Designing a small binder for an Actinomadura lysozyme

This site on Actinomadura lysozyme posed a mixed chemical problem: aromatic rings, which suit greasy partners, lay among charged and polar groups, which are costly to bury unpaired. A 75-residue minibinder had to accommodate both.

Target sequence: MIFGVDVASYQGEPDWEAVHGDGIKFAFSKVTEGTGYTNPTWGHNRDKMAALGDDFLPGTYHFLHGGDGADQARYFLDKAGDVSDLAVALDVEASGADAATARDWVSEFKDRTDGHPVFGYFPRWYWNQTGSPDLGFFDTIWQSHYVNGSGSPESLYEKVKDSWWTEFGGEPISILQFSSSGTVEGISGRCDVNAYRESLADLKALALGRS

Starting binder: MAFDNEIVDVKEVDRELVRAFFKYLMENDDSDFSEEEIDKAFDEFMSAIEKAGIISYYDFFMAMMDFVDKYIENR

Here is the predicted structure of the unmutated complex.
């Protein structure tokens, strides 16, 4: 099992060497939201995560708005640049976003990246709230189910139940976001913390479409 | 996902979606709140936070997590 974080502008500019030294093996940085917002810390996160080398998987996400999913995918790629060595996720939890918009985003993104894999961040509570749509257009699901309290990823994961990994939406779950109240060296305040149950090499194969 | 510093007017949020997330947090394993208890807690939380008016999206959801954690702890 390996642990990861996900960050946006609220985490400021993490010390990624310290984050990695604390045992974190992967991360997702927000790049864009809708068609008009770019995370001002993306450049810092990209450059510092890339410097960590092969013992880390750098990643990106787009926060999906309602409206035109294909326009948002084009905006994401304009700001993210070359994603061939990055994990890519689509965050579907905003009011007005839905599976149809997410499907259009994934279709346009894959057309422009020769089928690069996409993690669907689609929380089970949100999936239940929005009519339990088929999520098979994602390559894999990034599920969310939070423990109570705050602490290290290791201490918080002790509260996670195996049933929280149960598949939904017709797609396998690869990553569980199990807290928004993680404490990790190199990040000020609280952050989102994630688990992947296999090796970093397996996660890279999944995320980059390679073995 | 990491919530951003995007500014939100708490009085204009999608209250139905926010309630669904709040209920999800309240229904943590081994928690056995009734719908009536959840609605009361949600109304208390929203009443407390609505006087802030306009805050960051991050602060809104962190306050919700803290409120729910305390509510469960004090039961």
């Amino acid at each position: 099992m390996i642990f990861g974080v996900d960050v946006a502008s609220y985490q400021g500019e993490p010390d990624w060497e310290a984050v990695h030294g604390d045992g974190i093996k992967f991360a997702f940085s927000k790049v864009t939201e809708g068609t008009g917002y770019t995370n001002p810390t993306w450049g810092h996160n990209r450059d510092k995560m890339a410097a960590l080398g092969d013992d880390f998987l750098p990643g990106t996400y787009h926060f999906l708005h309602g409206g035109d999913g294909a326009d948002q995918a084009r905006y994401f790629l304009d700001k993210a640049g070359d994603v061939s060595d990055l994990a890519v996720a689509l965050d579907v939890e905003a009011s007005g976003a839905d599976a149809a918009t997410a499907r259009d985003w994934v279709s346009e993104f894959k057309d422009r990246t020769d089928g690069h894999p996409v993690f669907g961040y689609f929380p089970r509570w949100y999936w239940n709230q929005t009519g339990s749509p088929d999520l098979g257009f994602f390559d894999t699901i990034w599920q969310s189910h939070y423990v109570n309290g705050s602490g290290s990823p290791e201490s918080l994961y002790e509260k996670v139940k195996d049933s929280w990994w149960t598949e939904f939406g017709g797609e396998p779950i690869s990553i569980l976001q199990f807290s928004s109240s993680g404490t990790v060296e190199g990040i000020s305040g609280r952050c989102d913390v994630n688990a992947y149950r296999e090796s970093l090499a397996d996660l890279k194969a999944l995320a980059l479409g390679r073995s | 996902m990491a919530f951003d510093n995007e500014i939100v007017d708490v009085k204009e949020v999608d209250r139905e979606l926010v309630r669904a997330f709040f209920k999800y947090l309240m229904e943590n394993d081994d928690s056995d709140f009734s719908e009536e208890e959840i609605d009361k807690a949600f109304d208390e939380f929203m009443s407390a936070i609505e006087k802030a008016g306009i805050i960051s999206y991050y602060d809104f959801f962190m306050a919700m997590m803290d409120f729910v954690d305390k509510y469960i702890e004090n039961r």

All structures and binding effects here were computational predictions, with no experimental measurements behind them. Each mutant was compared with its parent, the best design so far. "Position" always refers to the binder, and residues written with a letter and number are the target's unless marked otherwise.

1. With E to L at position 16 and D to L at position 69, the binder was predicted to bind far worse. No reliable pose emerged. The glutamate had only grazed Q129, but the aspartate had hydrogen-bonded to N148 and the G149 backbone, which a leucine side chain cannot do.

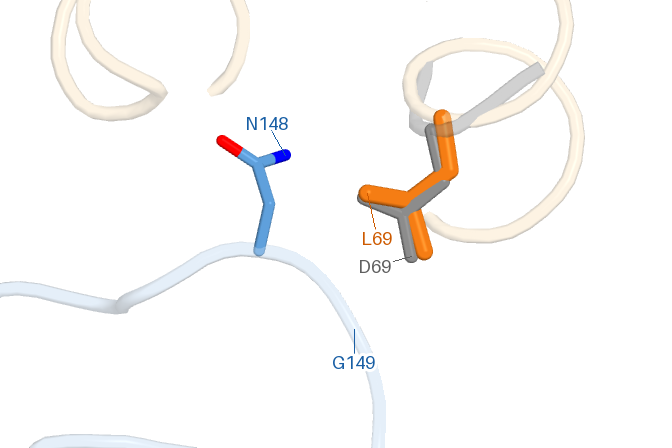
D to L at position 69, overlaid on the parent's pose near target N148 and G149, with the old side chain gray, the new one orange and target residues blue. The close-ups each come from a single predicted structure, whose polar contacts are dashed; the text follows the consensus of the predictions, so the two can differ.

2. M to N at position 1 and D to Y at position 4: predicted binding deteriorated. Methionine had filled a pocket formed by Y61, D91, Y121 and W142, whereas asparagine merely brushed Y37. Tyrosine found no lasting partner, giving up the aspartate's salt bridge to K30 and hydrogen bonds to S9 and Y37.

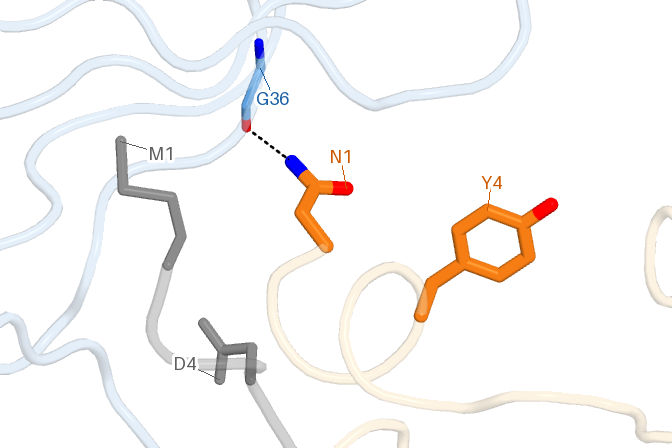
M to N at position 1 and D to Y at position 4, with the old binder overlaid on the new pose near target G36.

3. When E to Y at position 6 and L to K at position 25 were applied, binding was expected to weaken. Tyrosine removed a like charge near E33 but scarcely reached E33 or H65. Lysine hydrogen-bonded to N148 while binder D69 lost its bond there, perhaps through competition.

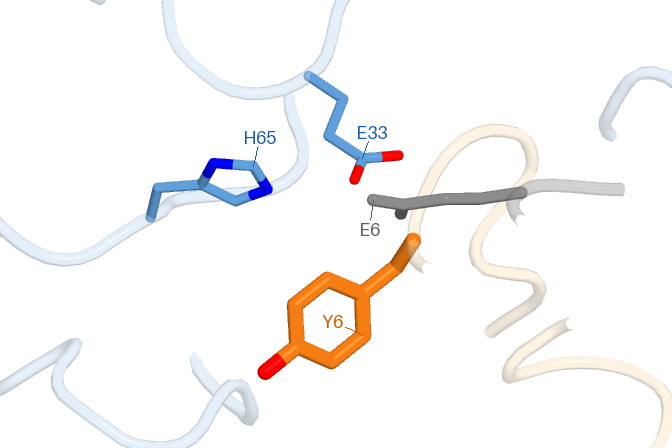
E to Y at position 6, near target E33 and H65.

4. With A to S at position 20, D to F at position 29 and D to S at position 66, the binder was predicted to bind far worse. Serine at position 20 hydrogen-bonded to Q129, and phenylalanine lay against Y146, V147 and N148, leaving the aspartate's partners K161 and W164. Position 66 lost its salt bridge to R190, and binder D69 its bond to N148. The new contacts apparently could not compensate.

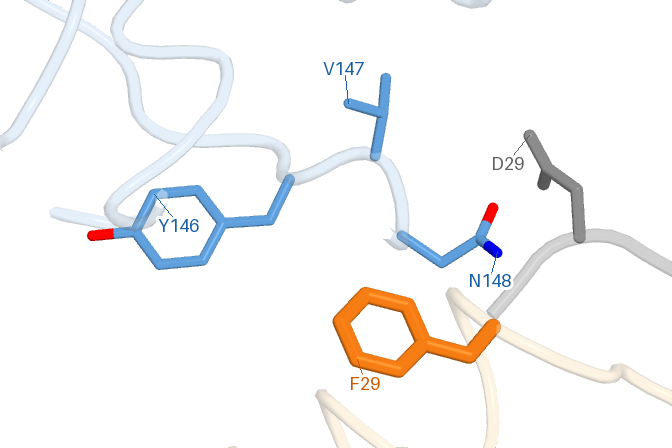
D to F at position 29, with the old binder overlaid on the new pose near target Y146, V147 and N148.

5. N to L at position 5, D to W at position 59 and D to H at position 69: predicted binding deteriorated sharply. The complex could not be modelled with confidence. Asparagine had hydrogen-bonded to Y37, while position 59 had only grazed Y10. Both mutants replacing binder D69 thus lacked a dependable pose, though neither isolated that edit.

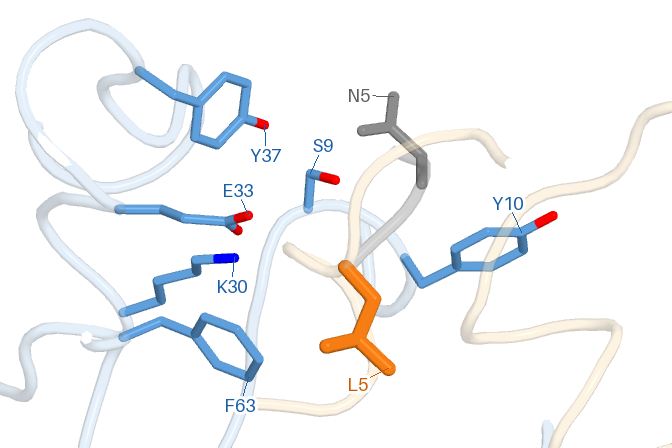
N to L at position 5, overlaid on the parent's pose near target S9, Y10, K30, E33 and Y37.

6. When A to L at position 2 and D to S at position 4 were applied, binding was expected to strengthen. The N-terminal loop shifted. Leucine took over the aromatic pocket from binder M1, whose backbone gained a bond to Y146. Serine rested on F63 and hydrogen-bonded to E33, which the aspartate had probably repelled, while its backbone bonded to Y10. This mutant became the parent.

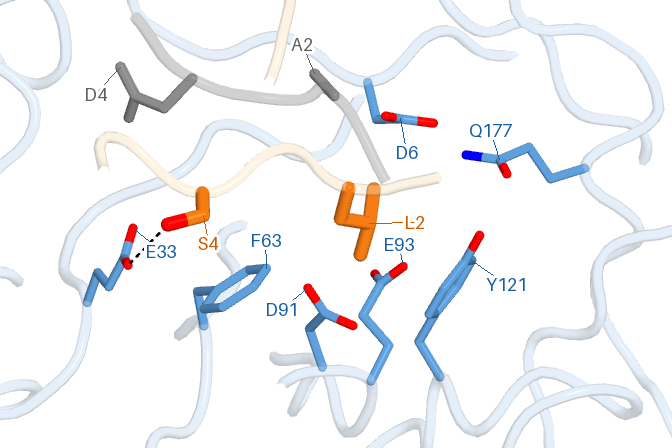
A to L at position 2 and D to S at position 4, near target D6, E33, F63, D91 and Y121.

7. With E to N at position 16 and S to Q at position 56, the binder was predicted to bind worse. The old residues had only skimmed Q129 and Y10, respectively, and the new ones held no steady contact. Such small losses did not explain the decline.

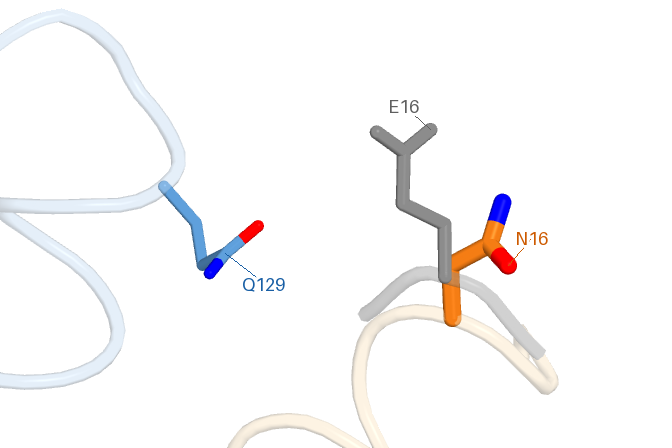
E to N at position 16, near target Q129.

8. N to E at position 5 and N to G at position 28: predicted binding held about steady, and the parent was kept. Glutamate added a salt bridge to K30 and hydrogen bonds to S9 and Y37, though it approached the like-charged E33. Glycine bonded to H145 through its backbone but gave up the asparagine's packing on H145 and Y146. Gains and losses may have cancelled.

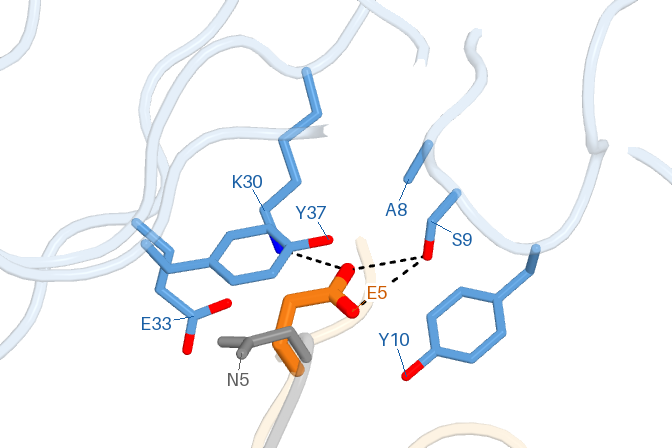
N to E at position 5, near target S9, K30, E33 and Y37.

9. When N to F at position 5 and Y to S at position 58 were applied, binding was expected to weaken greatly. Phenylalanine kept the asparagine's contacts with E33 and Y37, and serine still touched Y10, presumably covering less of it than tyrosine had. Binder S4 lost its backbone bond to Y10.

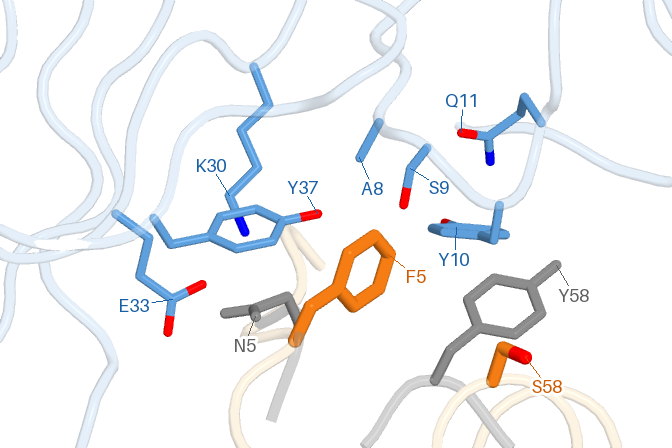
N to F at position 5 and Y to S at position 58, near target Y10, E33 and Y37.

10. With Y to F at position 24 and M to P at position 62, the binder was predicted to bind far worse. Phenylalanine stayed against W125 and H145 but lacked the hydroxyl that had bonded to the S144 backbone. Proline lost the methionine's contact with R190 and, having no backbone NH, may have distorted the third helix. Binder S4 again lost its bond to Y10.

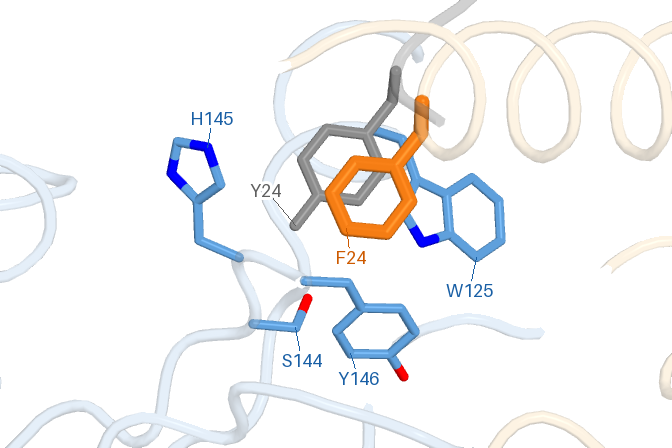
Y to F at position 24, near target W125, S144, H145 and Y146.

11. N to D at position 5 and L to K at position 17: predicted binding deteriorated. Aspartate reached K30, S9 and Y37 much as glutamate had. Lysine bonded to the E93 backbone and still touched W125 and Y126, but lost the leucine's packing on S95 and Q129. A charge beside those rings was the likelier liability.

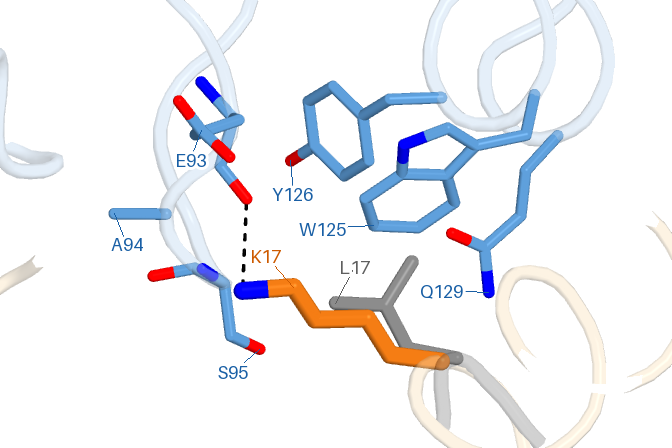
L to K at position 17, near target E93, S95, W125, Y126 and Q129.

12. When M to V at position 1, Y to S at position 58 and A to L at position 63 were applied, binding was expected to weaken greatly. Valine preserved the backbone bonds to Y121, Y146 and Q177, and position 63 stayed out of contact. As in mutant 9, serine at position 58 coincided with binder S4 losing its bond to Y10, suggesting that the tyrosine helped support this region.

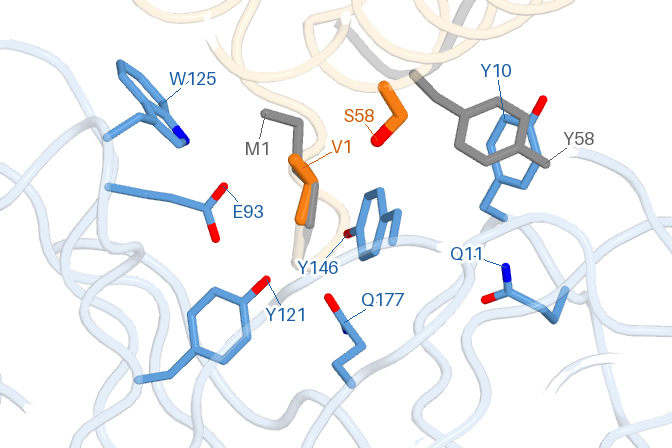
M to V at position 1 and Y to S at position 58, near target Y10, Y121, Y146 and Q177.

13. With N to E at position 5, D to A at position 59 and M to I at position 65, the binder was predicted to bind better. Glutamate again paired with K30, hydrogen-bonded to S9 and Y37, and lay against Y10. Position 59 had no stable contact either way, and isoleucine touched Y146 and S180 more lightly than methionine. The glutamate offered the clearest explanation, but was not tested alone. All three edits passed into the new parent.

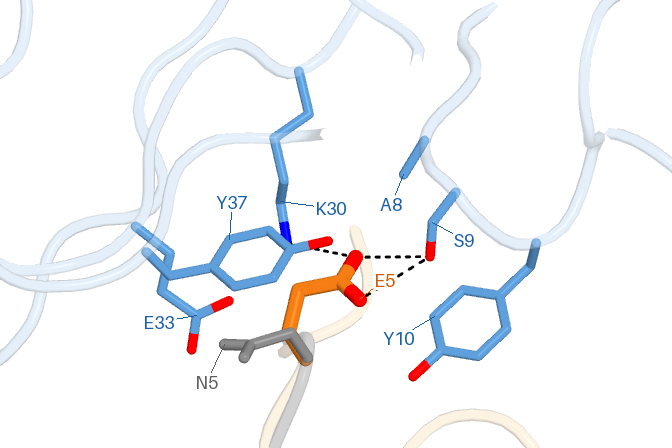
N to E at position 5, near target S9, Y10, K30, E33 and Y37.

14. Y to A at position 24 and F to Y at position 61: predicted binding improved. Alanine still touched W125 but gave up the tyrosine's bonds to the backbone of S144, H145 and Y146, so these were evidently dispensable. Binder L25 and I65 settled against Y146, perhaps using the freed space. Neither residue at position 61 made lasting target contact. This mutant became the parent.

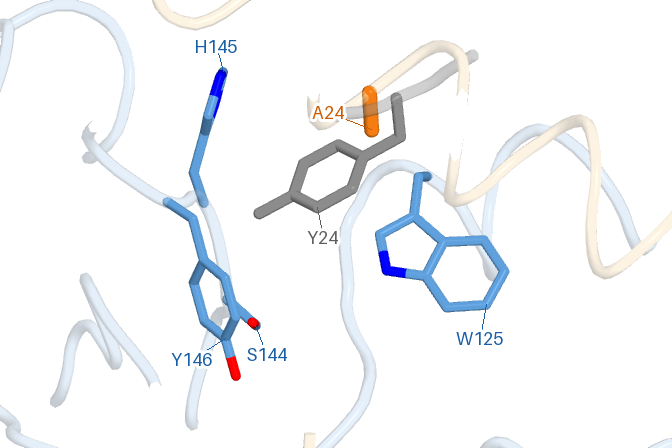
Y to A at position 24, near target W125, S144, H145 and Y146.

15. When L to H at position 2, S to L at position 4 and L to D at position 17 were applied, binding was expected to weaken. Histidine stayed in the pocket and hydrogen-bonded to D6, D91 and E93. Leucine at position 4 kept F63 but lost the bonds to Y10 and E33. Aspartate bonded to Q129 but abandoned S95, W125 and Y126. The new polar contacts apparently did not repay these losses.

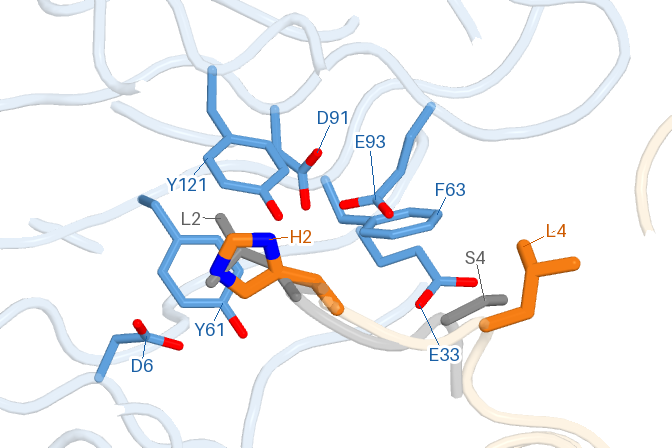
L to H at position 2 and S to L at position 4, near target D6, E33, F63, D91 and E93.

16. With E to V at position 16, L to I at position 17 and I to V at position 72, the binder was predicted to bind about as well, and the parent stayed. Valine at position 16 rested on Q129, while position 72 loosened its contact with N148. Isoleucine lost S95 and Q129 but kept a nonpolar surface against W125 and Y126, probably the feature that mattered.

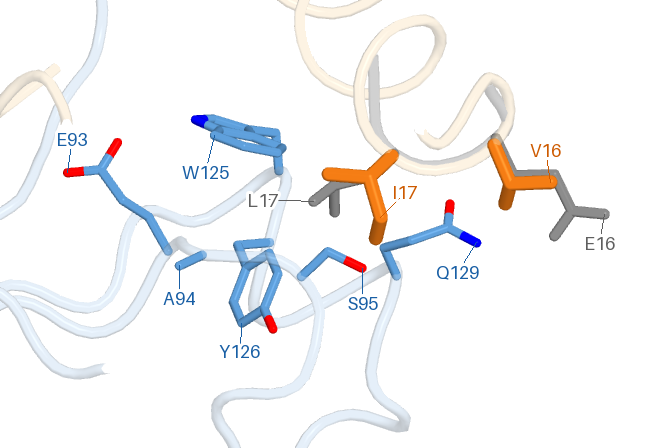
L to I at position 17 and E to V at position 16, near target W125, Y126 and Q129.

17. E to L at position 5, L to Q at position 17 and A to L at position 20: predicted binding deteriorated sharply. Leucine at position 5 still lay against Y10 and Y37 but forfeited the K30 salt bridge and the bonds to S9 and Y37. Glutamine bonded to the E93 backbone and left W125 and Y126, while position 20 also lost W125. Polar and nonpolar groups seemed to have landed on the wrong patches.

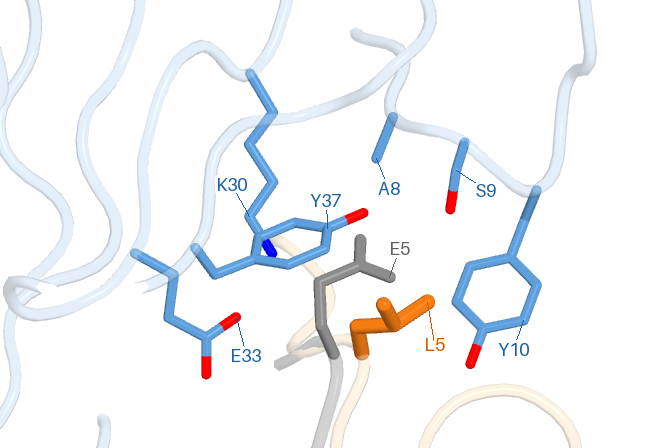
E to L at position 5, near target S9, Y10, K30 and Y37.

The best design was mutant 14, which also carried the edits of mutants 6 and 13. It had a confidently modelled interface and was predicted to bind far better than the start.

Final binder: MLFSEEIVDVKEVDRELVRAFFKALMENDDSDFSEEEIDKAFDEFMSAIEKAGIISYYAFYMAMIDFVDKYIENR

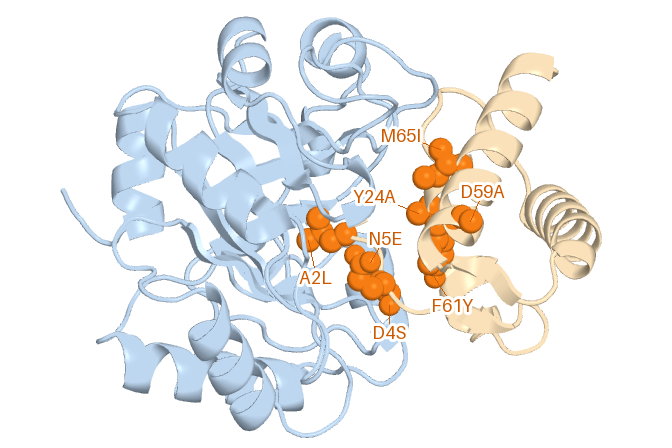
The final complex, with the target pale blue, the binder pale orange and side chains changed from the start as orange spheres.

The predictions favored an N-terminal loop anchored by backbone hydrogen bonds, with leucine at position 2 in the aromatic pocket, a small hydroxyl at position 4 beside E33, and glutamate at position 5 facing K30, S9 and Y37. On the first helix, they favored a branched nonpolar residue at position 17 against W125 and Y126, with alanines at positions 20 and 24 beside W125. The best design also retained tyrosine at position 58 on Y10, methionine at position 62 and aspartate at position 66 against R190, and aspartate at position 69 for N148 and G149.

Since edits always came in groups, the warnings were also inferences. The predictions argued against greasy residues at position 5, polar or charged ones at position 17, serine at position 58, proline within the third helix, and removal of the acids at positions 66 and 69.